The target is small, acid-soluble spore protein I from Paenibacillus.

Target sequence: MILSLRQAIIQRVHDKSAEELIDVINDSIGGDDKALPGLGVLFELIWEHSGHEEQISMAATLKSHLDSGAK

Starting nanobody, numbered sequentially along the chain: QVQLVETGGGLVQPGGSLRLSCTASGYSGDLYRSNWVRQAPGKGLEWLSGIGRRGEFTYYVDSVKGRFTISRDNAKNTLYLQMNSLQPDDTAVYFCAREAGPYLYPGGEVYWGQGTQVTVSS

The two are predicted to dock like this:
């Protein structure tokens, strides 16, 4: 059989520079929902290879957004 | 199938300029990463330039950097290639190739235009 989603996404981006990876992510933002599983693979990779401080910062950013609203 | 139509080719003297356009018709979705590719007589396809969906990131093969500029107007669904300082070696059929889906969806289609001839000669 064929590549899994994780394998397919990794294969598709493995040669990209950091600047190119920004372009890849921006390409998907606000676009077709079909890209969301691929964004999930990228986030998983980022999360798994980030340090404690970075993980806390990313979670805080997400939490702050989810809590945003009137005071 | 999506129809991509290239225009703007023609005969130009060395040192001259041309602006190519690639407009999508019969297509109701978004076009994502987009590219210009050329084929010189008796040669294979040569990728020249690419642009991200939002137009913020542009890419060029070294031989055209500084001379060619890729851009897009998403409101007009049109891709452009401004070609300056043209030389005889730039003589080719120029094609646009545009992705119909997001880069992170690897099963997406790539659509090609029919090509437009650019001839650089005295």
């Amino acid at each position: 059989m064929i590549l899994s989603l994780r394998q397919a996404i990794i294969q598709r981006v493995h040669d990209k520079s950091a600047e190119e990876l920004i372009d890849v992510i921006n390409d998907s933002i606000g676009g077709d929902d079909k890209a969301l599983p691929g964004l999930g693979v990228l986030f998983e990779l980022i999360w798994e290879h980030s340090g404690h401080e970075e993980q806390i910062s990313m979670a805080a950013t997400l939490k702050s957004h989810l809590d945003s609203g009137a005071k | 199938q999506v129809q991509l139509v290239e225009t703007g080719g023609g005969l130009v003297q060395p040192g001259g300029s041309l602006r190519l356009s690639c407009t999508a018709s019969g297509y109701s979705g978004d076009l994502y990463r987009s590219n210009w590719v050329r084929q010189a007589p008796g040669k294979g396809l040569e990728w020249l330039s690419g642009i991200g969906r939002r137009g913020e990131f542009t890419y060029y093969v070294d031989s055209v950097k500084g001379r060619f500029t890729i851009s897009r107007d998403n409101a007009k669904n049109t891709l452009y290639l401004q070609m300056n300082s043209l030389q005889p070696d730039d003589t080719a059929v120029y094609f646009c190739a545009r992705e119909a889906g997001p880069y992170l969806y690897p099963g997406g289609e790539v659509y090609w235009g029919q090509g437009t001839q650019v001839t650089v000669s005295s």

All structures and effects on binding here are computed from a model's assessment of the interface, not measured.

The first mutant carries Y103E in the nanobody's CDR3. Y103 lies against target R12, K16 and V24, and hydrogen bonds to R12, K16 and D27, partly through its own backbone. The mutation is predicted to be harmful. E103 forms a salt bridge with K16 but loses the D27 bond and the packing against R12, so the charge pair apparently cannot replace what the ring provides.

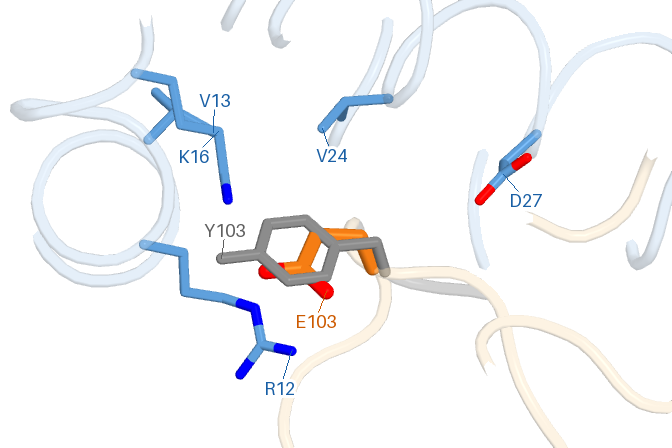
Y103E beside target R12, K16, V24 and D27, with the old side chain in gray, the new one in orange and target residues in blue. Dashes in these pictures mark polar contacts in a single prediction; some don't hold up in repeat predictions, and the text doesn't count them.

R53H changes a CDR2 arginine that rests on target D27 and hydrogen bonds to the backbone of D27 and I29. This mutant underperforms the starting design in silico. Histidine still touches D27 but makes neither bond, probably because it is too short to reach.

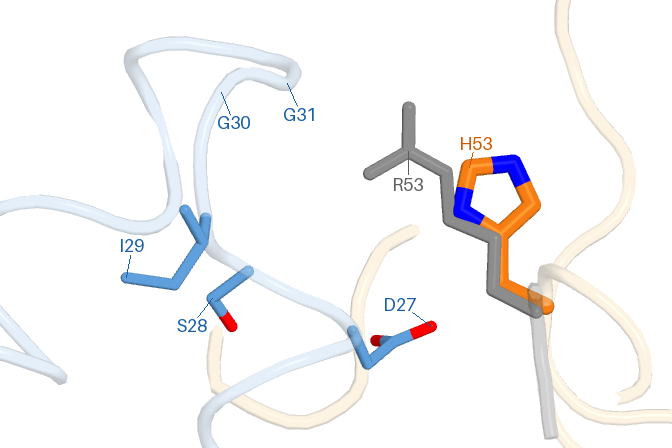
R53H with the target stretch from D27 to G31.

In CDR3, L104P replaces a leucine nestled among target I9, V24, G38, L39 and L42. It is predicted to be very harmful, and the model cannot place the mutant reliably. Proline would likely underfill this hydrophobic patch while also restricting the loop's backbone.

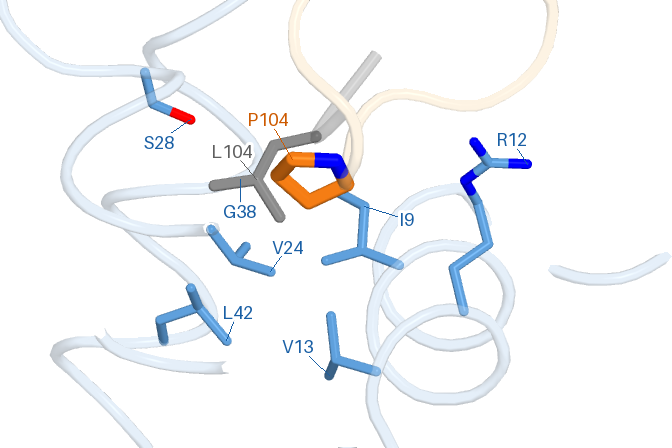
L104P among target I9, V24, G38 and L42.

Y32W enlarges a CDR1 tyrosine that hydrogen bonds to the backbone of target D32. The mutant underperforms in silico. There is no dependable pose to inspect, but tryptophan lacks the hydroxyl and may be unable to reproduce that bond.

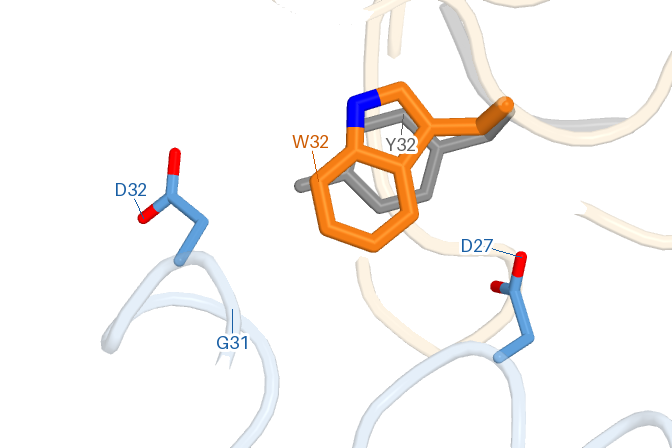
Y32W near target D27, G31 and D32.

Next is Y59R in CDR2, where the tyrosine leans on target E20 and hydrogen bonds to D23. The change is predicted to be strongly harmful, and the binding geometry becomes uncertain. Arginine looks like a natural partner for two acidic residues, so the result suggests that the shape and hydroxyl of tyrosine matter more here than charge.

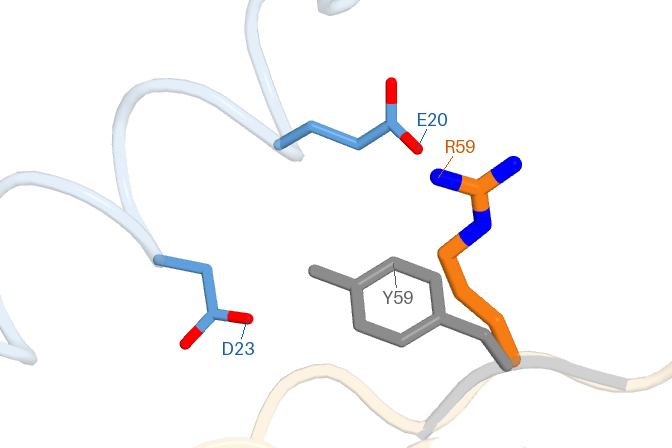
Y59R laid onto the earlier design's pose, with target E20 and D23.

Y32K puts a lysine in place of the tyrosine that bonds to the target's D32 backbone. In silico it underperforms by a wide margin, again without a trustworthy pose. Since tryptophan costs less, an aromatic ring may be useful here in addition to the hydrogen bond.

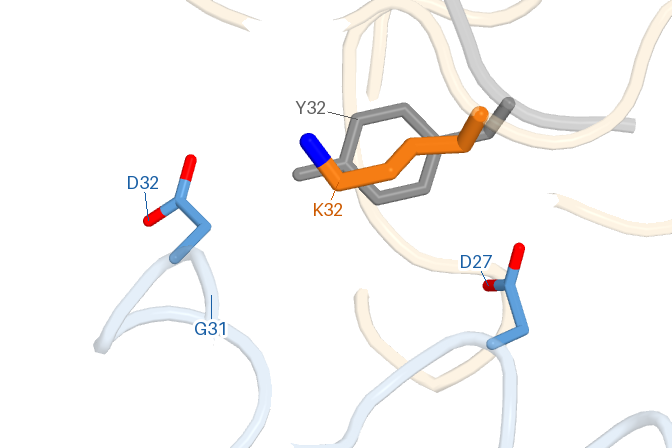
Y32K alongside target D27, G31 and D32.

With Y59L, a leucine takes over from the tyrosine contacting target E20 and D23. This is predicted to be very harmful. The model settles on no clear arrangement, but leucine cannot hydrogen bond to D23 and is plausibly a poor match for such a polar surface.

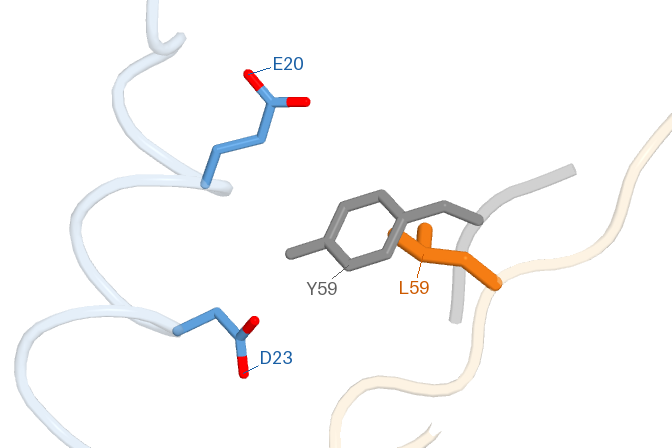
Y59L next to target E20 and D23.

Y103P returns to the CDR3 tyrosine that engages target R12, K16, V24 and D27. The mutant underperforms in silico. Proline keeps a backbone hydrogen bond to R12 and touches V24 and D27, while binder R53 and L104 pick up contacts. Those gains seem insufficient to offset losing the ring along R12 and K16.

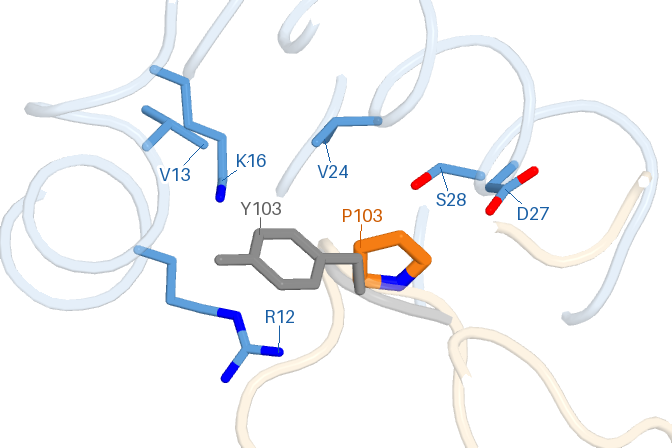
Y103P with target R12, K16, V24, D27 and S28.

A double mutant combines P102N with Y103E, changing both that tyrosine and the proline that sits against target D32 and A35. The pair is predicted to be harmful. N102 trades the proline's packing for a hydrogen bond to target S28, E103 again pairs with K16, and binder Y59 comes off E20. Y103E is already unfavorable alone, so this shows only that P102N does not rescue it.

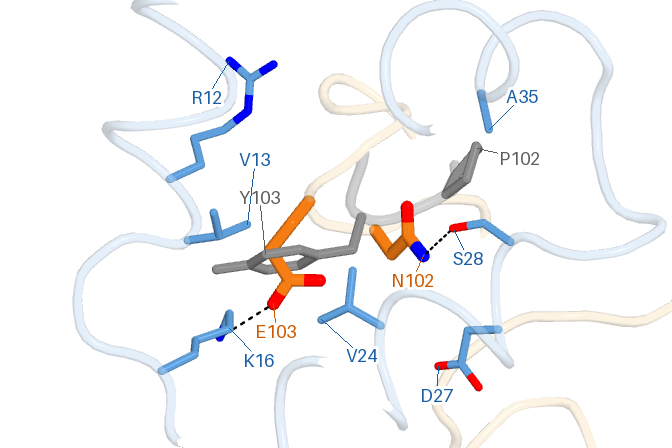
P102N and Y103E near target R12, K16, V24, S28 and A35.

Another pair is Y103V with V110I. Binder Y103 spans target R12, K16, V24 and D27, whereas V110 has no lasting contact with the target. Together the mutations underperform in silico. V103 retains only the V24 contact, and I110 stays out of the interface. The lost tyrosine is the likelier cause, although neither mutation is tested alone.

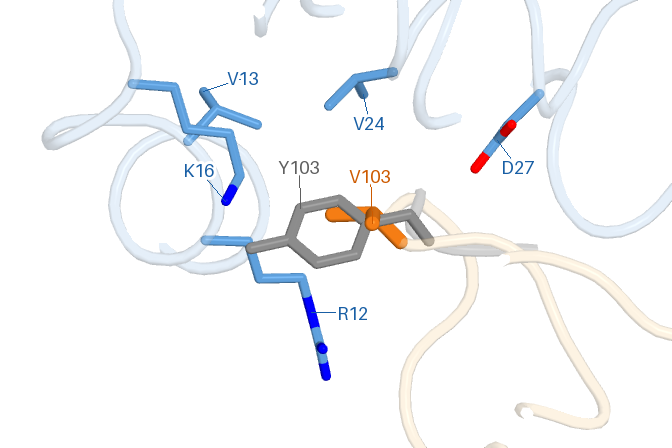
Y103V beside target R12, K16, V24 and D27.

F57K swaps out a CDR2 phenylalanine that lies on I22 and D23 in a target helix. It is predicted to be harmful and gives no reliable model of the complex. Lysine could in principle pair with D23, but it probably covers I22 less well than a flat, nonpolar ring.

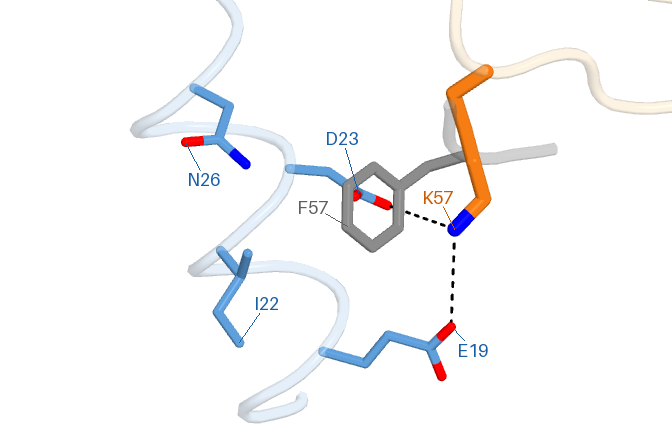
F57K facing target E19, I22, D23 and N26.

F57A replaces the same ring over target I22 and D23 with a methyl group. This mutant also underperforms in silico. Alanine reaches only D23, and other contacts go too, including binder R33's salt bridge to D23 and binder Y59's packing against E20. The phenylalanine may therefore help seat its neighbors.

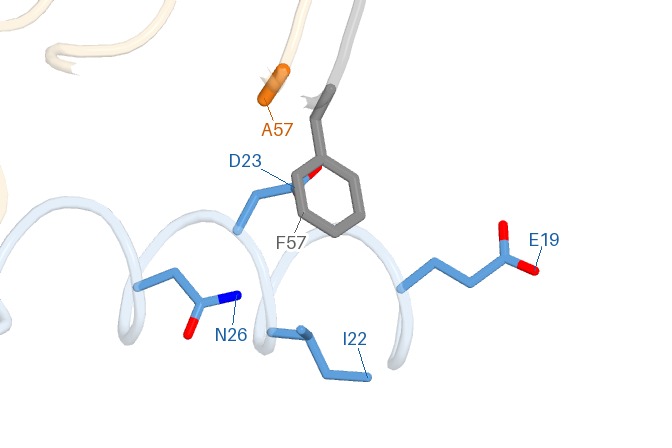
F57A with target E19, I22, D23 and N26.

P106L alters a CDR3 proline that only grazes target A8, I9 and R12. The mutation is predicted to be helpful, and this mutant replaces the starting design as the running best. Leucine packs against all three residues. Its longer side chain probably extends the hydrophobic contact that binder L104 already makes around I9.

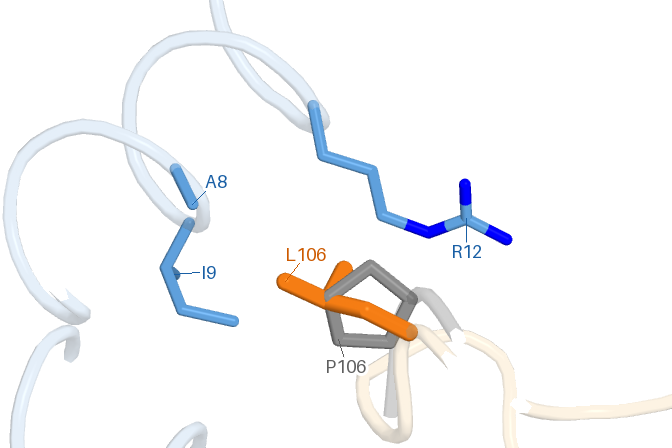
P106L beside target A8, I9 and R12.

On that background, G101Y adds a side chain where the CDR3 glycine makes no consistent target contact. The mutant outperforms the running best in silico, so Y101 is carried forward with L106. The ring lies against target D32 and K34, and binder Y32 gains contact with G31, though binder R54 loses a hydrogen bond to the I29 backbone. Covering more of the target's surface is the likely benefit.

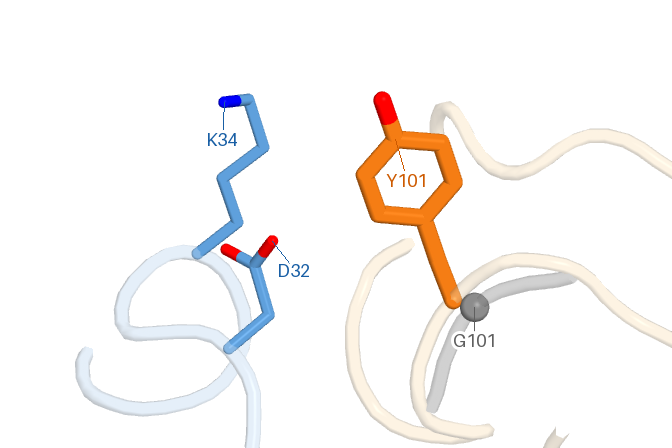
G101Y next to target D32 and K34.

R53K keeps the positive charge at the CDR2 position that bonds to the backbone of target D27 and I29. Relative to the running best, it is predicted to be harmful. Like histidine, lysine stays against D27 but loses both bonds. This points to a need for arginine's reach and its several hydrogen bond donors, beyond charge alone.

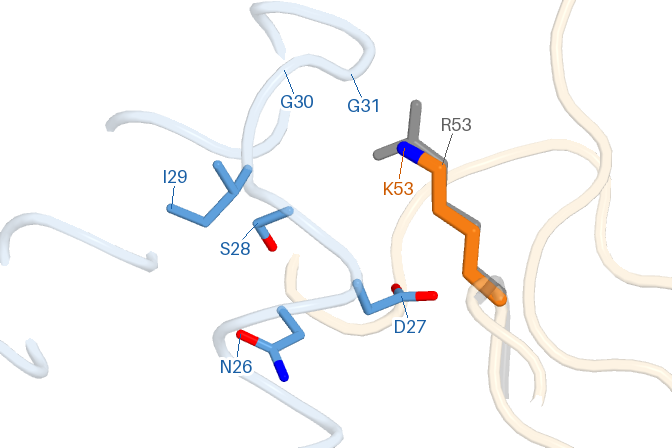
R53K with the target stretch from N26 to G31.

R33N and L106Y come together. Binder R33 in CDR1 forms a salt bridge with target D23, and L106 covers target A8, I9 and R12. The mutant underperforms severely in silico and cannot be positioned with confidence. Asparagine removes the charge pair and tyrosine may be too bulky for the leucine's site, but the two effects cannot be separated.

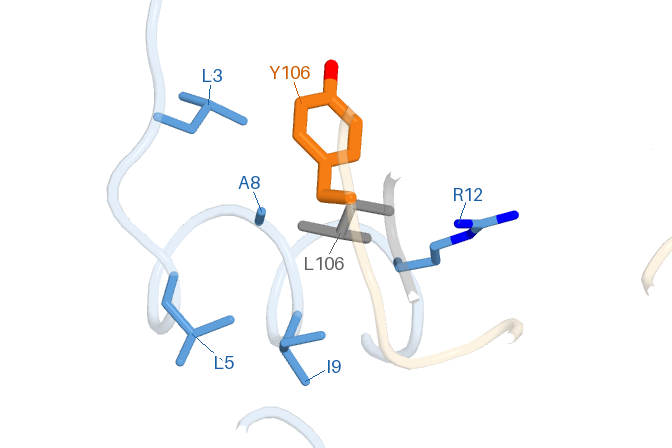
L106Y near target L5, A8, I9 and R12.

R33D, made alone, reverses the charge of the arginine paired with target D23. It is predicted to be very harmful. No convincing pose emerges, but an aspartate would forfeit the salt bridge and probably be repelled by target D23 and nearby D27.

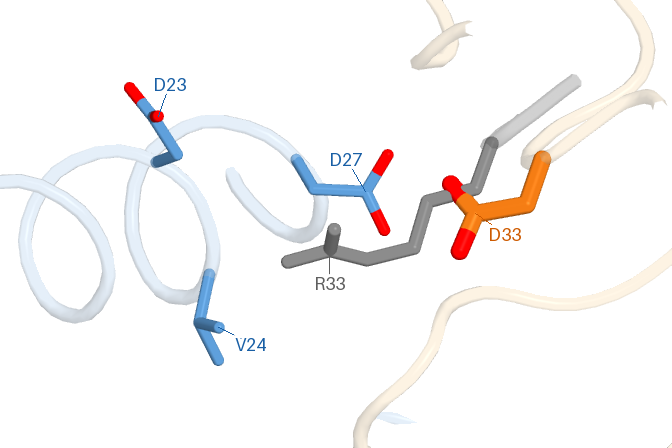
R33D alongside target D23, V24 and D27.

Y59V puts a small branched residue where tyrosine meets target E20 and D23. The mutant underperforms the running best in silico. Valine makes no persistent contact, binder F57 shifts from target I22 to E20, and binder E56 loses a hydrogen bond to target N26. As with arginine and leucine, the likely problem is the absence of a ring that holds a hydroxyl within reach of D23.

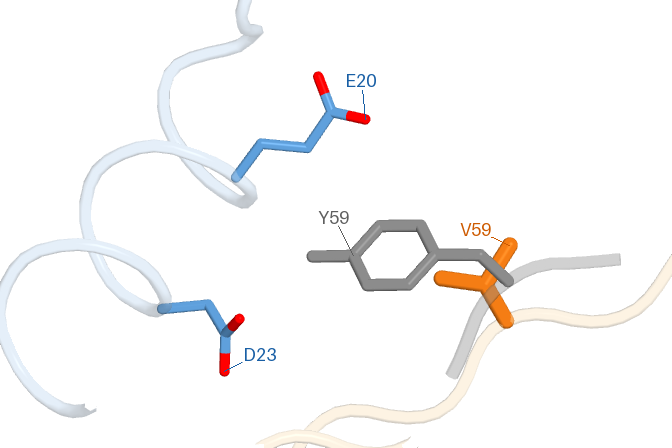
Y59V with target E20 and D23.

G52S in CDR2 is paired with E99D in CDR3. Binder G52 just brushes target D23, and E99 has no regular contact with the target. The combination is predicted to be helpful, and both mutations are kept. Neither new residue adds a contact, but binder R54 exchanges its packing on target N26 for hydrogen bonds to the backbone of N26 and I29. A small adjustment of the loops is possible, though the direct contacts do not explain the gain and neither mutation can be credited alone.

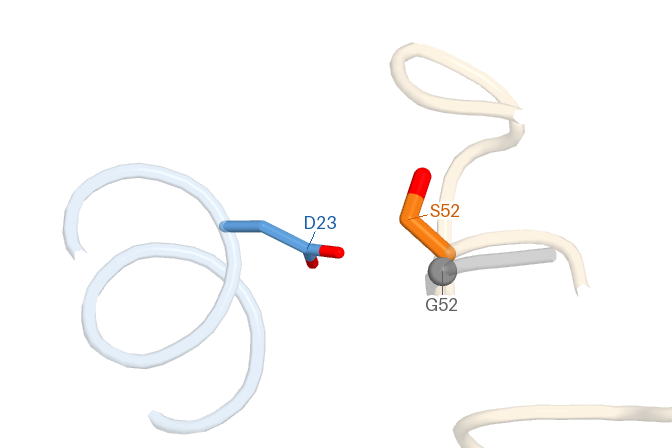
G52S near target D23.

The best design overall carries G52S, E99D, G101Y and L106 in place of P106. It far outperforms the starting nanobody in silico, and its interface is modelled with confidence.

Final sequence: QVQLVETGGGLVQPGGSLRLSCTASGYSGDLYRSNWVRQAPGKGLEWLSGISRRGEFTYYVDSVKGRFTISRDNAKNTLYLQMNSLQPDDTAVYFCARDAYPYLYLGGEVYWGQGTQVTVSS

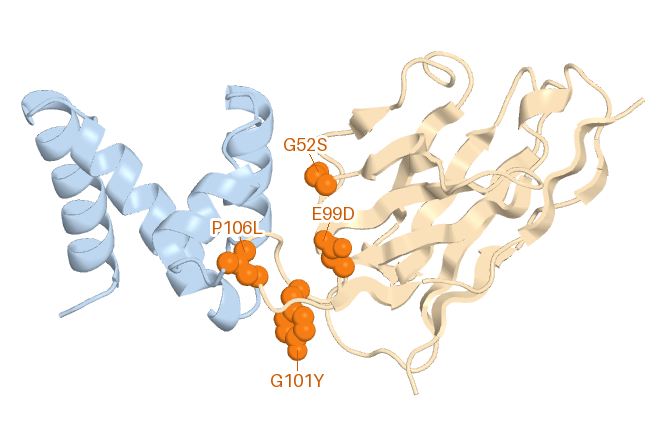
The whole final complex, with the target in pale blue, the binder in pale orange and side chains that differ from the start as orange spheres.

For this target, the predictions favor a CDR3 that covers the helical surface with aliphatic and aromatic side chains. Binder L104 fills the patch formed by target I9, V24, G38, L39 and L42, and L106 extends it over A8, I9 and R12. Tyrosine is preferred at binder position 103, along target R12, K16 and V24, and at 101, against D32 and K34.

Around the target's acidic stretch, the predictions favor specific polar partners: binder R33 for the salt bridge to D23, Y59 for E20 and D23, and Y32, R53 and R54 for hydrogen bonds to the target backbone between N26 and D32. Binder F57 supplies a ring over target I22, and S52 with D99 is favored as a pair.

The changes to avoid in the binder are an acidic residue at 33 or 103, proline at 103 or 104, and loss of the rings at 32, 57, 59 or 103. Similar chemistry is not enough in Y32W or R53K, and adding positive charge at 32, 57 or 59 is predicted to be harmful despite the acidic target residues nearby.